User: The target is cystatin B from Anas, with this sequence: MLCGGASATKPATSETQKIADEVKPQLEEKEGKTFDVFTAVEYKTQVVAGTNYFIKVHVGNDEFVHLRVFKSLPHENKPLSLHGYQSSKLKHDELTYF

The starting minibinder is: GPRELSPIEMEYFMEASMENLENMGESVGEMRRKGASDREIMMELMMFMPNFMALVKKLFYEQ

Predicted structure:
């Protein structure tokens, strides 16, 4: 089972939550709804000329979303960008690279 | 030839390179705990090379 050059899955930190919160409006726009519960629980990182963060977020009712968030190179001064996501995930669905 | 990096870009490159190595060790450790074969581990290690080369290309050979 390949990990795609990503770290092990690690417990979310306060920094993970900040990253999730920054891209939350982008997810809400794409889903067409708001999330009252949005708690990061796990993450992985992948260095790819910038950094991908794969974040598992609890959105209530035993429902989870997996996010792929891109942080660009420091001199580019770009905001964090939601590059992909997987909705309707379950608590025990493994966080993978995607 | 390769472009000269600013101090900020050089610091980022060093930190990102170290993170890539740390991720590699974490990935191998997780794979061994899950019972991955030596062949599976070798294939995963090869995935880290193109990721690192993308970083090098972006920083040293683009804009």
């Amino acid at each position: 089972m390949l990990c795609g050059g990503a770290s092990a899955t690690k417990p979310a930190t306060s920094e993970t939550q900040k990253i999730a919160d920054e891209v939350k409006p982008q997810l809400e726009e794409k889903e067409g709804k708001t999330f009252d519960v949005f708690t990061a629980v796990e993450y992985k990182t992948q260095v790819v000329a910038g950094t991908n963060y794969f974040i598992k977020v609890h959105v209530g009712n035993d429902e989870f979303v997996h996010l792929r968030v891109f942080k660009s190179l420091p001199h580019e001064n770009k905001p964090l960008s939601l590059h992909g996501y997987q909705s309707s995930k379950l608590k025990h669905d493994e966080l993978t690279y995607f | 030839g390769p472009r000269e990096l600013s101090p900020i870009e050089m610091e980022y490159f060093m930190e990102a390179s170290m993170e890539n190595l740390e991720n590699m060790g974490e990935s191998v450790g997780e794979m061994r705990r899950k019972g991955a074969s030596d062949r599976e581990i070798m294939m995963e290690l090869m995935m880290f090379m193109p990721n690192f080369m993308a970083l090098v290309k972006k920083l040293f050979y683009e804009q």

How does it sit?

Reply: It lays two helices across the target's N-terminal stretch, the strand and loop from Thr45 to Ala49, and the patch from Leu73 to Glu76. All structures and binding effects here are computed estimates that would need testing in the laboratory. Each variant is compared with the reference, the best design so far.

User: Briefly: what do Glu44 to Gln and Phe48 to Tyr in the binder do to binding?

Reply: They are predicted to impair it. Glu44 hydrogen-bonds to the target's backbone from Cys3 to Gly5, whereas Gln only grazes Gly4. Tyr48 keeps Phe's contact with target Gly5, so the lost carboxylate, a good partner for backbone NH groups, is the likelier cause.

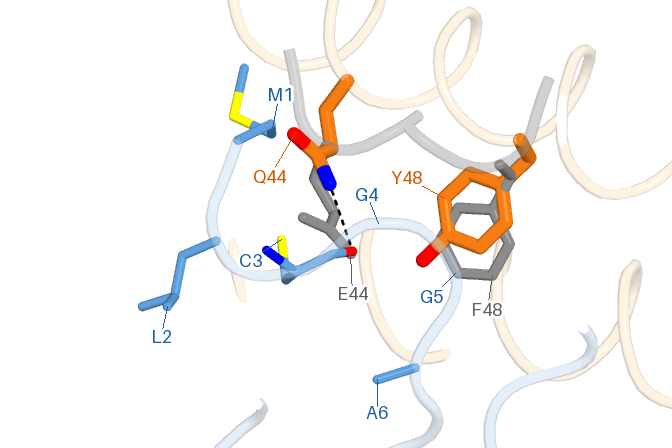
Glu44 to Gln and Phe48 to Tyr beside target Met1 to Ala6, with old side chains gray, new ones orange and target residues blue. Only one of the repeated predictions is pictured each time, with dashes for its possible hydrogen bonds; only those that persist from model to model count as bonds in the text.

User: How do Glu26 to Asn and Lys58 to Met affect recognition?

Reply: Predicted recognition suffers badly, and no reliable binding arrangement emerges. Glu26 forms a salt bridge with target Lys10, and Lys58 with target Glu76. Neutral replacements can sustain neither.

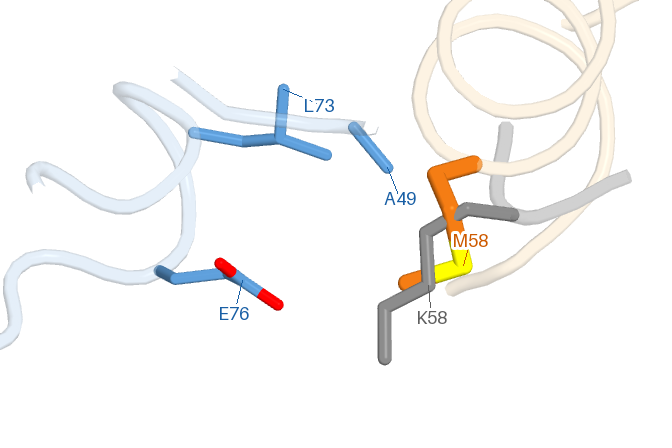
Lys58 to Met near target Ala49, Leu73 and Glu76.

User: Rate Glu19 to Ile with Lys58 to Asn.

Reply: Harmful, most likely. Ile19 still touches target Val47 but cannot hydrogen-bond to Thr45. The shorter Asn58 reaches target Ala49 but neither Leu73 nor Glu76. Binder Glu44 also loses part of its backbone grip.

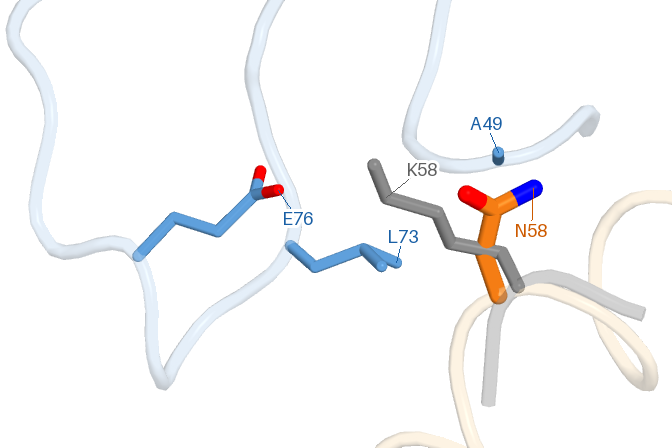
Lys58 to Asn beside target Ala49, Leu73 and Glu76.

User: Would Glu9 to Asp with Met47 to Gln beat the reference?

Reply: Probably not; they are predicted to be even. Asp9 preserves the hydrogen bond to target His75, and Gln47 rests against target Gly4 as Met does.

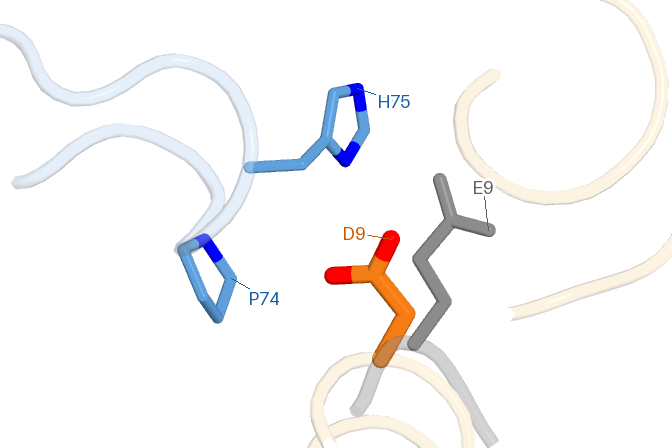
Glu9 to Asp near target Pro74 and His75.

User: Sort Glu19 to Asp with Lys58 to Leu: stronger binder, weaker binder or no change?

Reply: Much weaker in the prediction, with no dependable placement. Asp19 may be too short for target Thr45, and Leu58 has no charge to offer target Glu76.

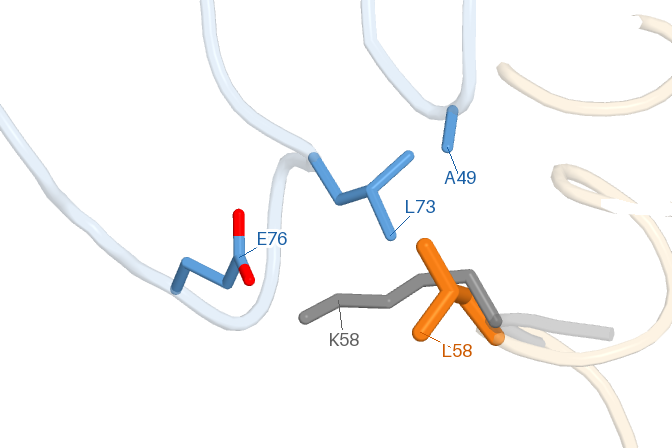
Lys58 to Leu near target Ala49, Leu73 and Glu76.

User: What about Asn20 to Gln with Asn23 to Gln?

Reply: They sharply impair predicted binding, leaving the complex uncertain. Asn20 touches target Val47, while Asn23 hydrogen-bonds to the backbone and side chain of target Thr45. An extra carbon could misalign that amide.

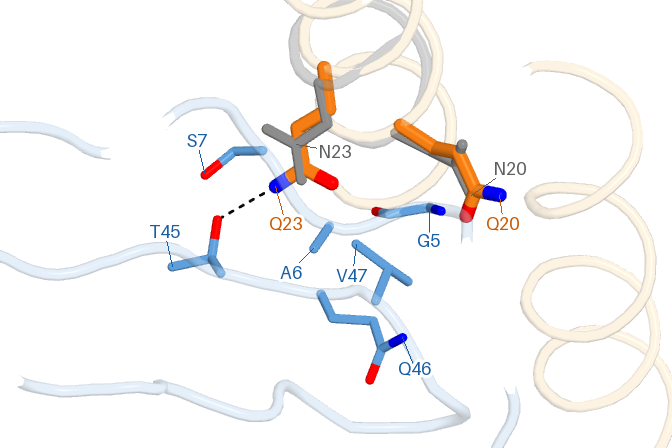
Asn20 to Gln and Asn23 to Gln near target Ser7, Thr45 and Val47.

User: Help me understand the effect of Glu9 to Gln with Glu30 to His.

Reply: Recognition suffers in the model. Gln9 still bonds to target His75, but His30 gives up the salt bridge to target Lys44 and merely brushes Cys3 and Glu94. Binder Lys34 also loses its pairing with target Glu94, a loss that new contacts from binder Ser27 apparently cannot offset.

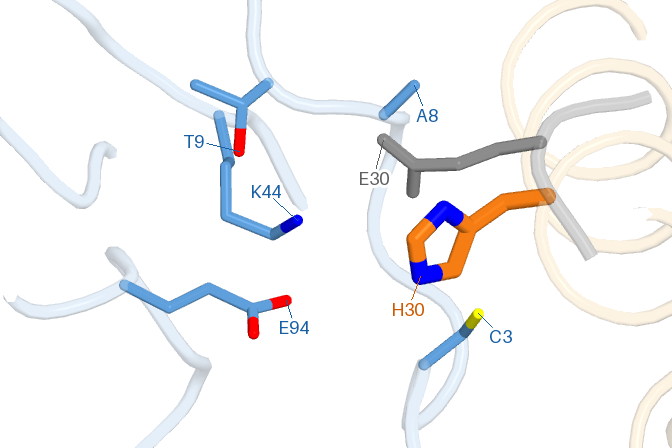
Glu30 to His among target Cys3, Ala8, Lys44 and Glu94.

User: How do you rate Met47 to Ile with Leu59 to Glu?

Reply: Very harmful, most likely, as the model cannot place the binder with confidence. Glu59 puts a charge where Leu meets the target's nonpolar Leu73, and branched Ile47 may fit poorly against target Gly4.

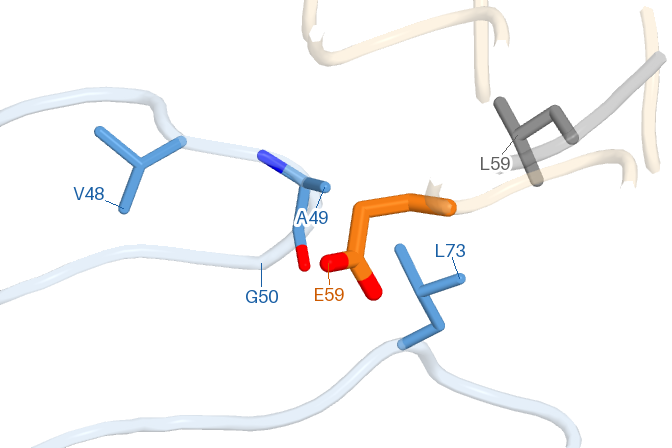
Leu59 to Glu, overlaid on the reference pose, near target Ala49 and Leu73.

User: If built, would Lys34 to Tyr with Phe48 to Leu outdo the reference?

Reply: Probably not; it is predicted to fall far short, with no settled pose. Tyr34 cannot replace Lys in the salt bridge to target Glu94, and Leu48 changes the surface against target Gly5. Either could contribute.

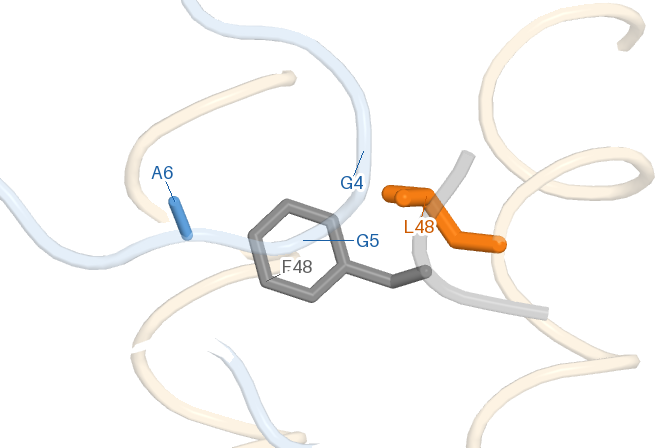
Phe48 to Leu beside target Gly4, Gly5 and Ala6.

User: Which bin takes Glu19 to Leu with Pro50 to Lys?

Reply: Predicted stronger binder, so this becomes the reference. Leu19 drops the hydrogen bond to target Thr45 but offers Val47 a nonpolar partner. Position 50 has no lasting target contact either way, though removing proline may steady the second helix. The gain comes even though binder Lys58 loses its salt bridge.

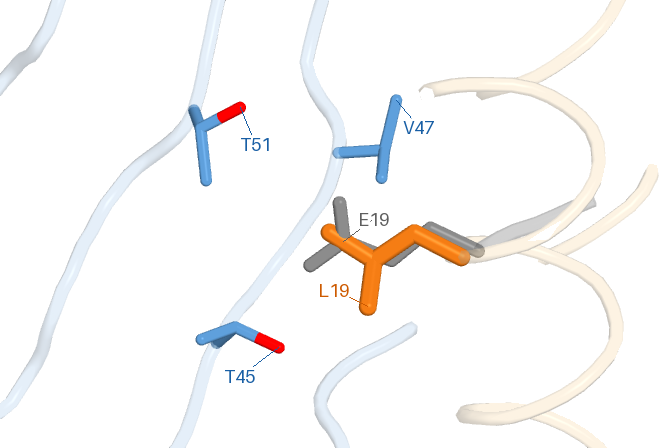
Glu19 to Leu near target Thr45, Val47 and Thr51.

User: Briefly, Asn20 to His with Phe52 to Tyr?

Reply: No predicted effect. His20 touches target Val47 as Asn does, and position 52 stays clear of the target. Binder Lys58 regains its salt bridge, while binder Tyr12 loses a hydrogen bond to the backbone of target Gly50.

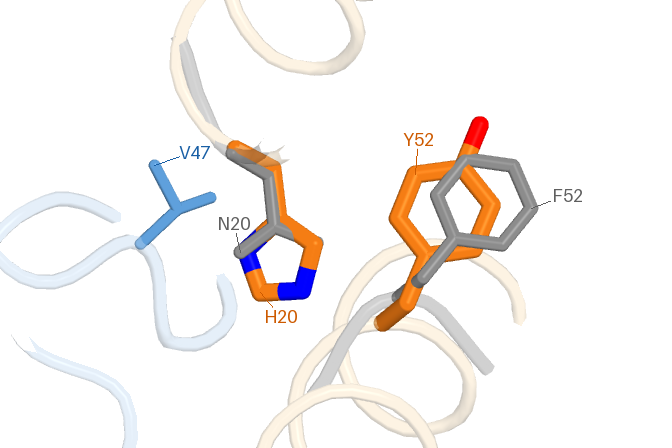
Asn20 to His and Phe52 to Tyr, with target Val47.

User: What happens to recognition with Ala16 to Trp and Met47 to Tyr?

Reply: It is predicted to suffer greatly, with no trustworthy pose. Ala16 sits just within reach of target Val47, and Met47 lies against target Gly4. Bulky rings may crowd either spot.

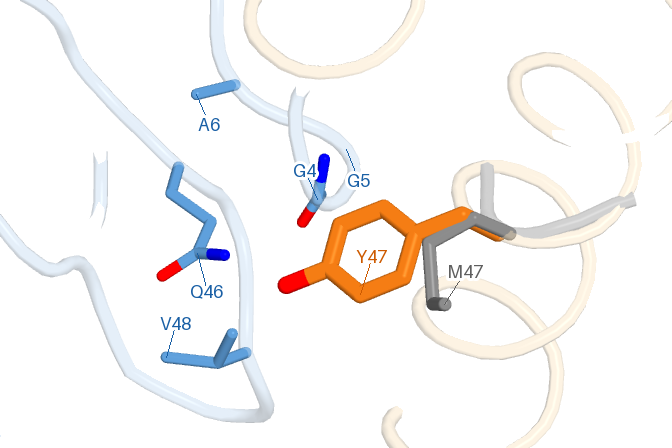
Met47 to Tyr, overlaid on the reference pose, near target Gly4, Gly5 and Val48.

User: Rate Glu9 to Leu with Arg33 to Glu.

Reply: Beneficial, most likely, and both carry into the new reference. Leu9 trades the hydrogen bond to target His75 for contact with the rings of Pro74 and His75, which plausibly suit a nonpolar chain. Position 33 makes no consistent target contact, but an indirect contribution remains possible.

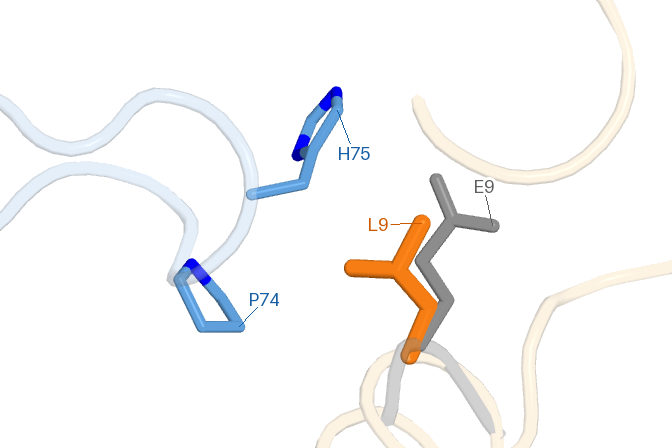
Glu9 to Leu beside target Pro74 and His75.

User: Would Leu9 to Lys with Tyr12 to Phe beat that?

Reply: Probably not; its predicted binding is far poorer. Lys9 keeps target His75 but loses Pro74, while Phe12 retains Tyr's contacts with target Leu73 and Pro74. The new charge or the missing hydroxyl may matter, but the contacts hardly explain so large a drop.

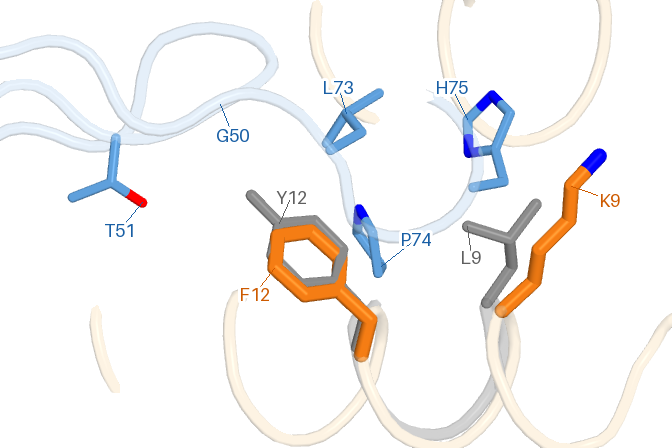
Leu9 to Lys and Tyr12 to Phe near target Gly50, Leu73, Pro74 and His75.

User: Stronger, weaker or unchanged with Asn20 to Trp and Phe48 to Thr?

Reply: Stronger in the prediction, making it the reference. Trp20 brings a broad nonpolar face to target Val47, and the smaller Thr48 still meets target Gly5. Binder Asn23, Glu26 and Ser27 gain contacts with target Ala6, Ser7 and Cys3, respectively, while some around target Ala8 and Lys10 fade. This suggests a slight reseating.

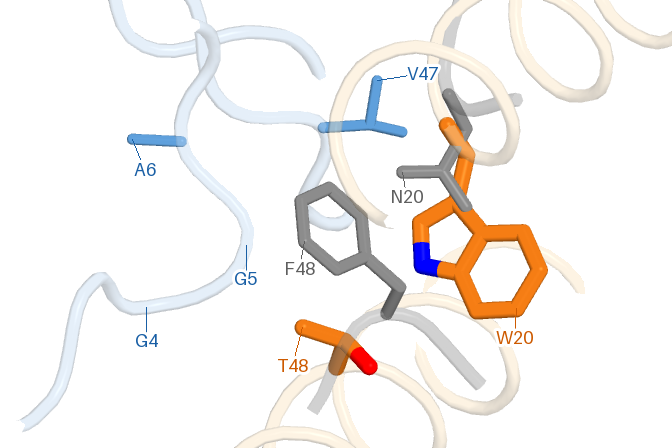
Asn20 to Trp and Phe48 to Thr near target Gly5 and Val47.

User: And binding with Glu26 to Pro and Glu44 to Trp?

Reply: Severely impaired in the model, which finds no convincing complex. Both glutamates hydrogen-bond to the target's N-terminal backbone, and Glu26 also pairs with target Lys10. Neither replacement can mimic that, and proline may bend the first helix.

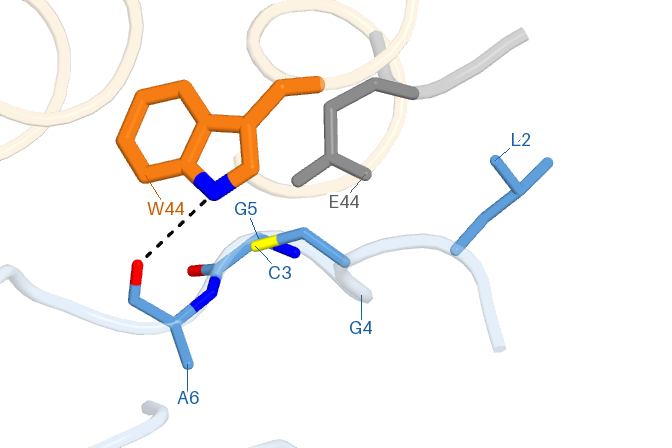
Glu44 to Trp beside target Leu2 to Ala6.

User: How does recognition respond to Leu9 to Glu with Thr48 to Phe?

Reply: It looks essentially the same in the prediction. Glu9 restores the hydrogen bond to target His75, Phe48 meets target Gly5, and the newly gained N-terminal contacts recede. Since both swaps are reversions, Trp20 and Glu33 may matter more than Leu9 and Thr48, though neither is tested alone.

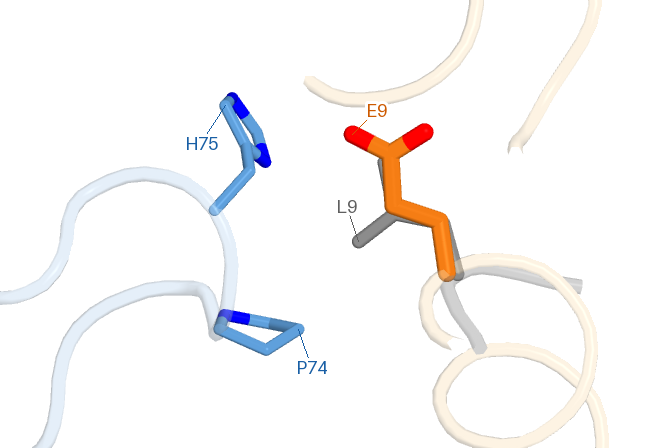
Leu9 to Glu near target Pro74 and His75.

User: Your rating for Asn23 to Ile with Met31 to Trp?

Reply: Very harmful, most likely, with no credible placement. Ile23 cannot make Asn's hydrogen bonds to target Thr45, and Trp31 may be too bulky where Met fits against target Met1 and Cys3.

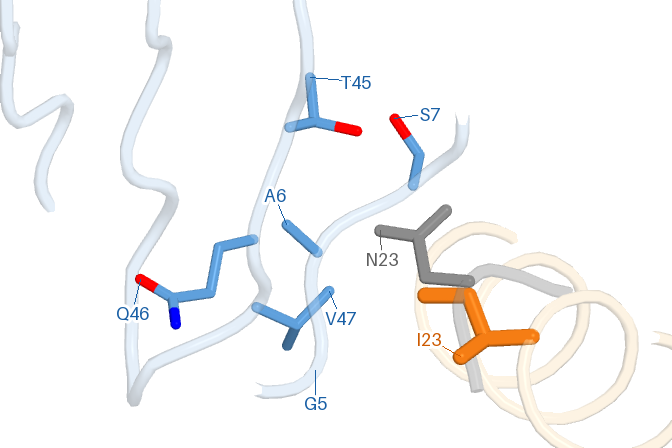
Asn23 to Ile near target Ala6, Ser7 and Thr45.

User: Would Leu9 to Tyr with Ala16 to Leu bind better than the reference?

Reply: Probably not; it is predicted to fall short. Tyr9 touches target His75 but loses Pro74, and Leu16 only skims target Val47, Thr51 and Leu73. Binder Tyr12 also leaves target Leu73, so the added bulk may disturb this patch.

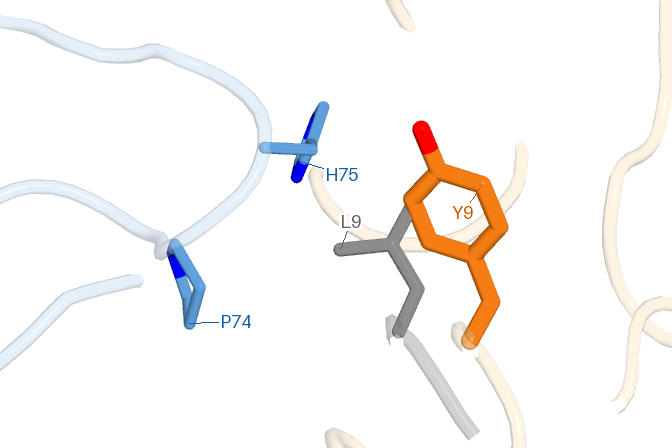
Leu9 to Tyr beside target Pro74 and His75.

User: Which design is best overall?

Reply: The one carrying Leu9, Leu19, Trp20, Glu33, Thr48 and Lys50, which has a confidently modelled interface and is predicted to bind far better than the start: GPRELSPILMEYFMEASMLWLENMGESVGEMREKGASDREIMMELMMTMKNFMALVKKLFYEQ

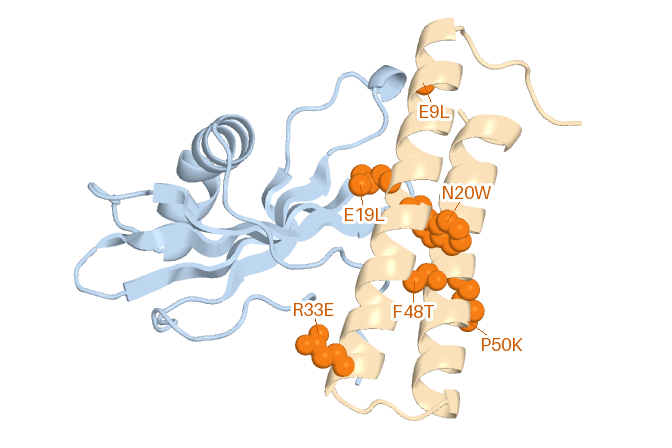
The final complex, with the target pale blue, the binder pale orange and side chains that differ from the start as orange spheres.

User: What does this target want from a binder?

Reply: The predictions favor precise polar anchors alongside nonpolar contacts, though paired swaps leave individual credit uncertain. The anchors are binder Glu44 on the target's backbone from Cys3 to Gly5, Asn23 on target Thr45, and Glu26 on target Ala8 and Lys10. Binder Lys34 and Lys58 complement target Glu94 and Glu76. Every variant replacing one of these fares worse.

For nonpolar contact, they favor binder Leu19 and Trp20 against target Val47, Tyr12 and Leu59 against target Leu73, and Met31 against target Met1 and Cys3. Binder position 9 accepts Leu or an acid, and position 48 accepts Thr or Phe.

They argue against bulk at binder positions 16 and 31, Ile or Tyr at 47, Lys or Tyr at 9, an acid at 59, and proline within the contacting helices.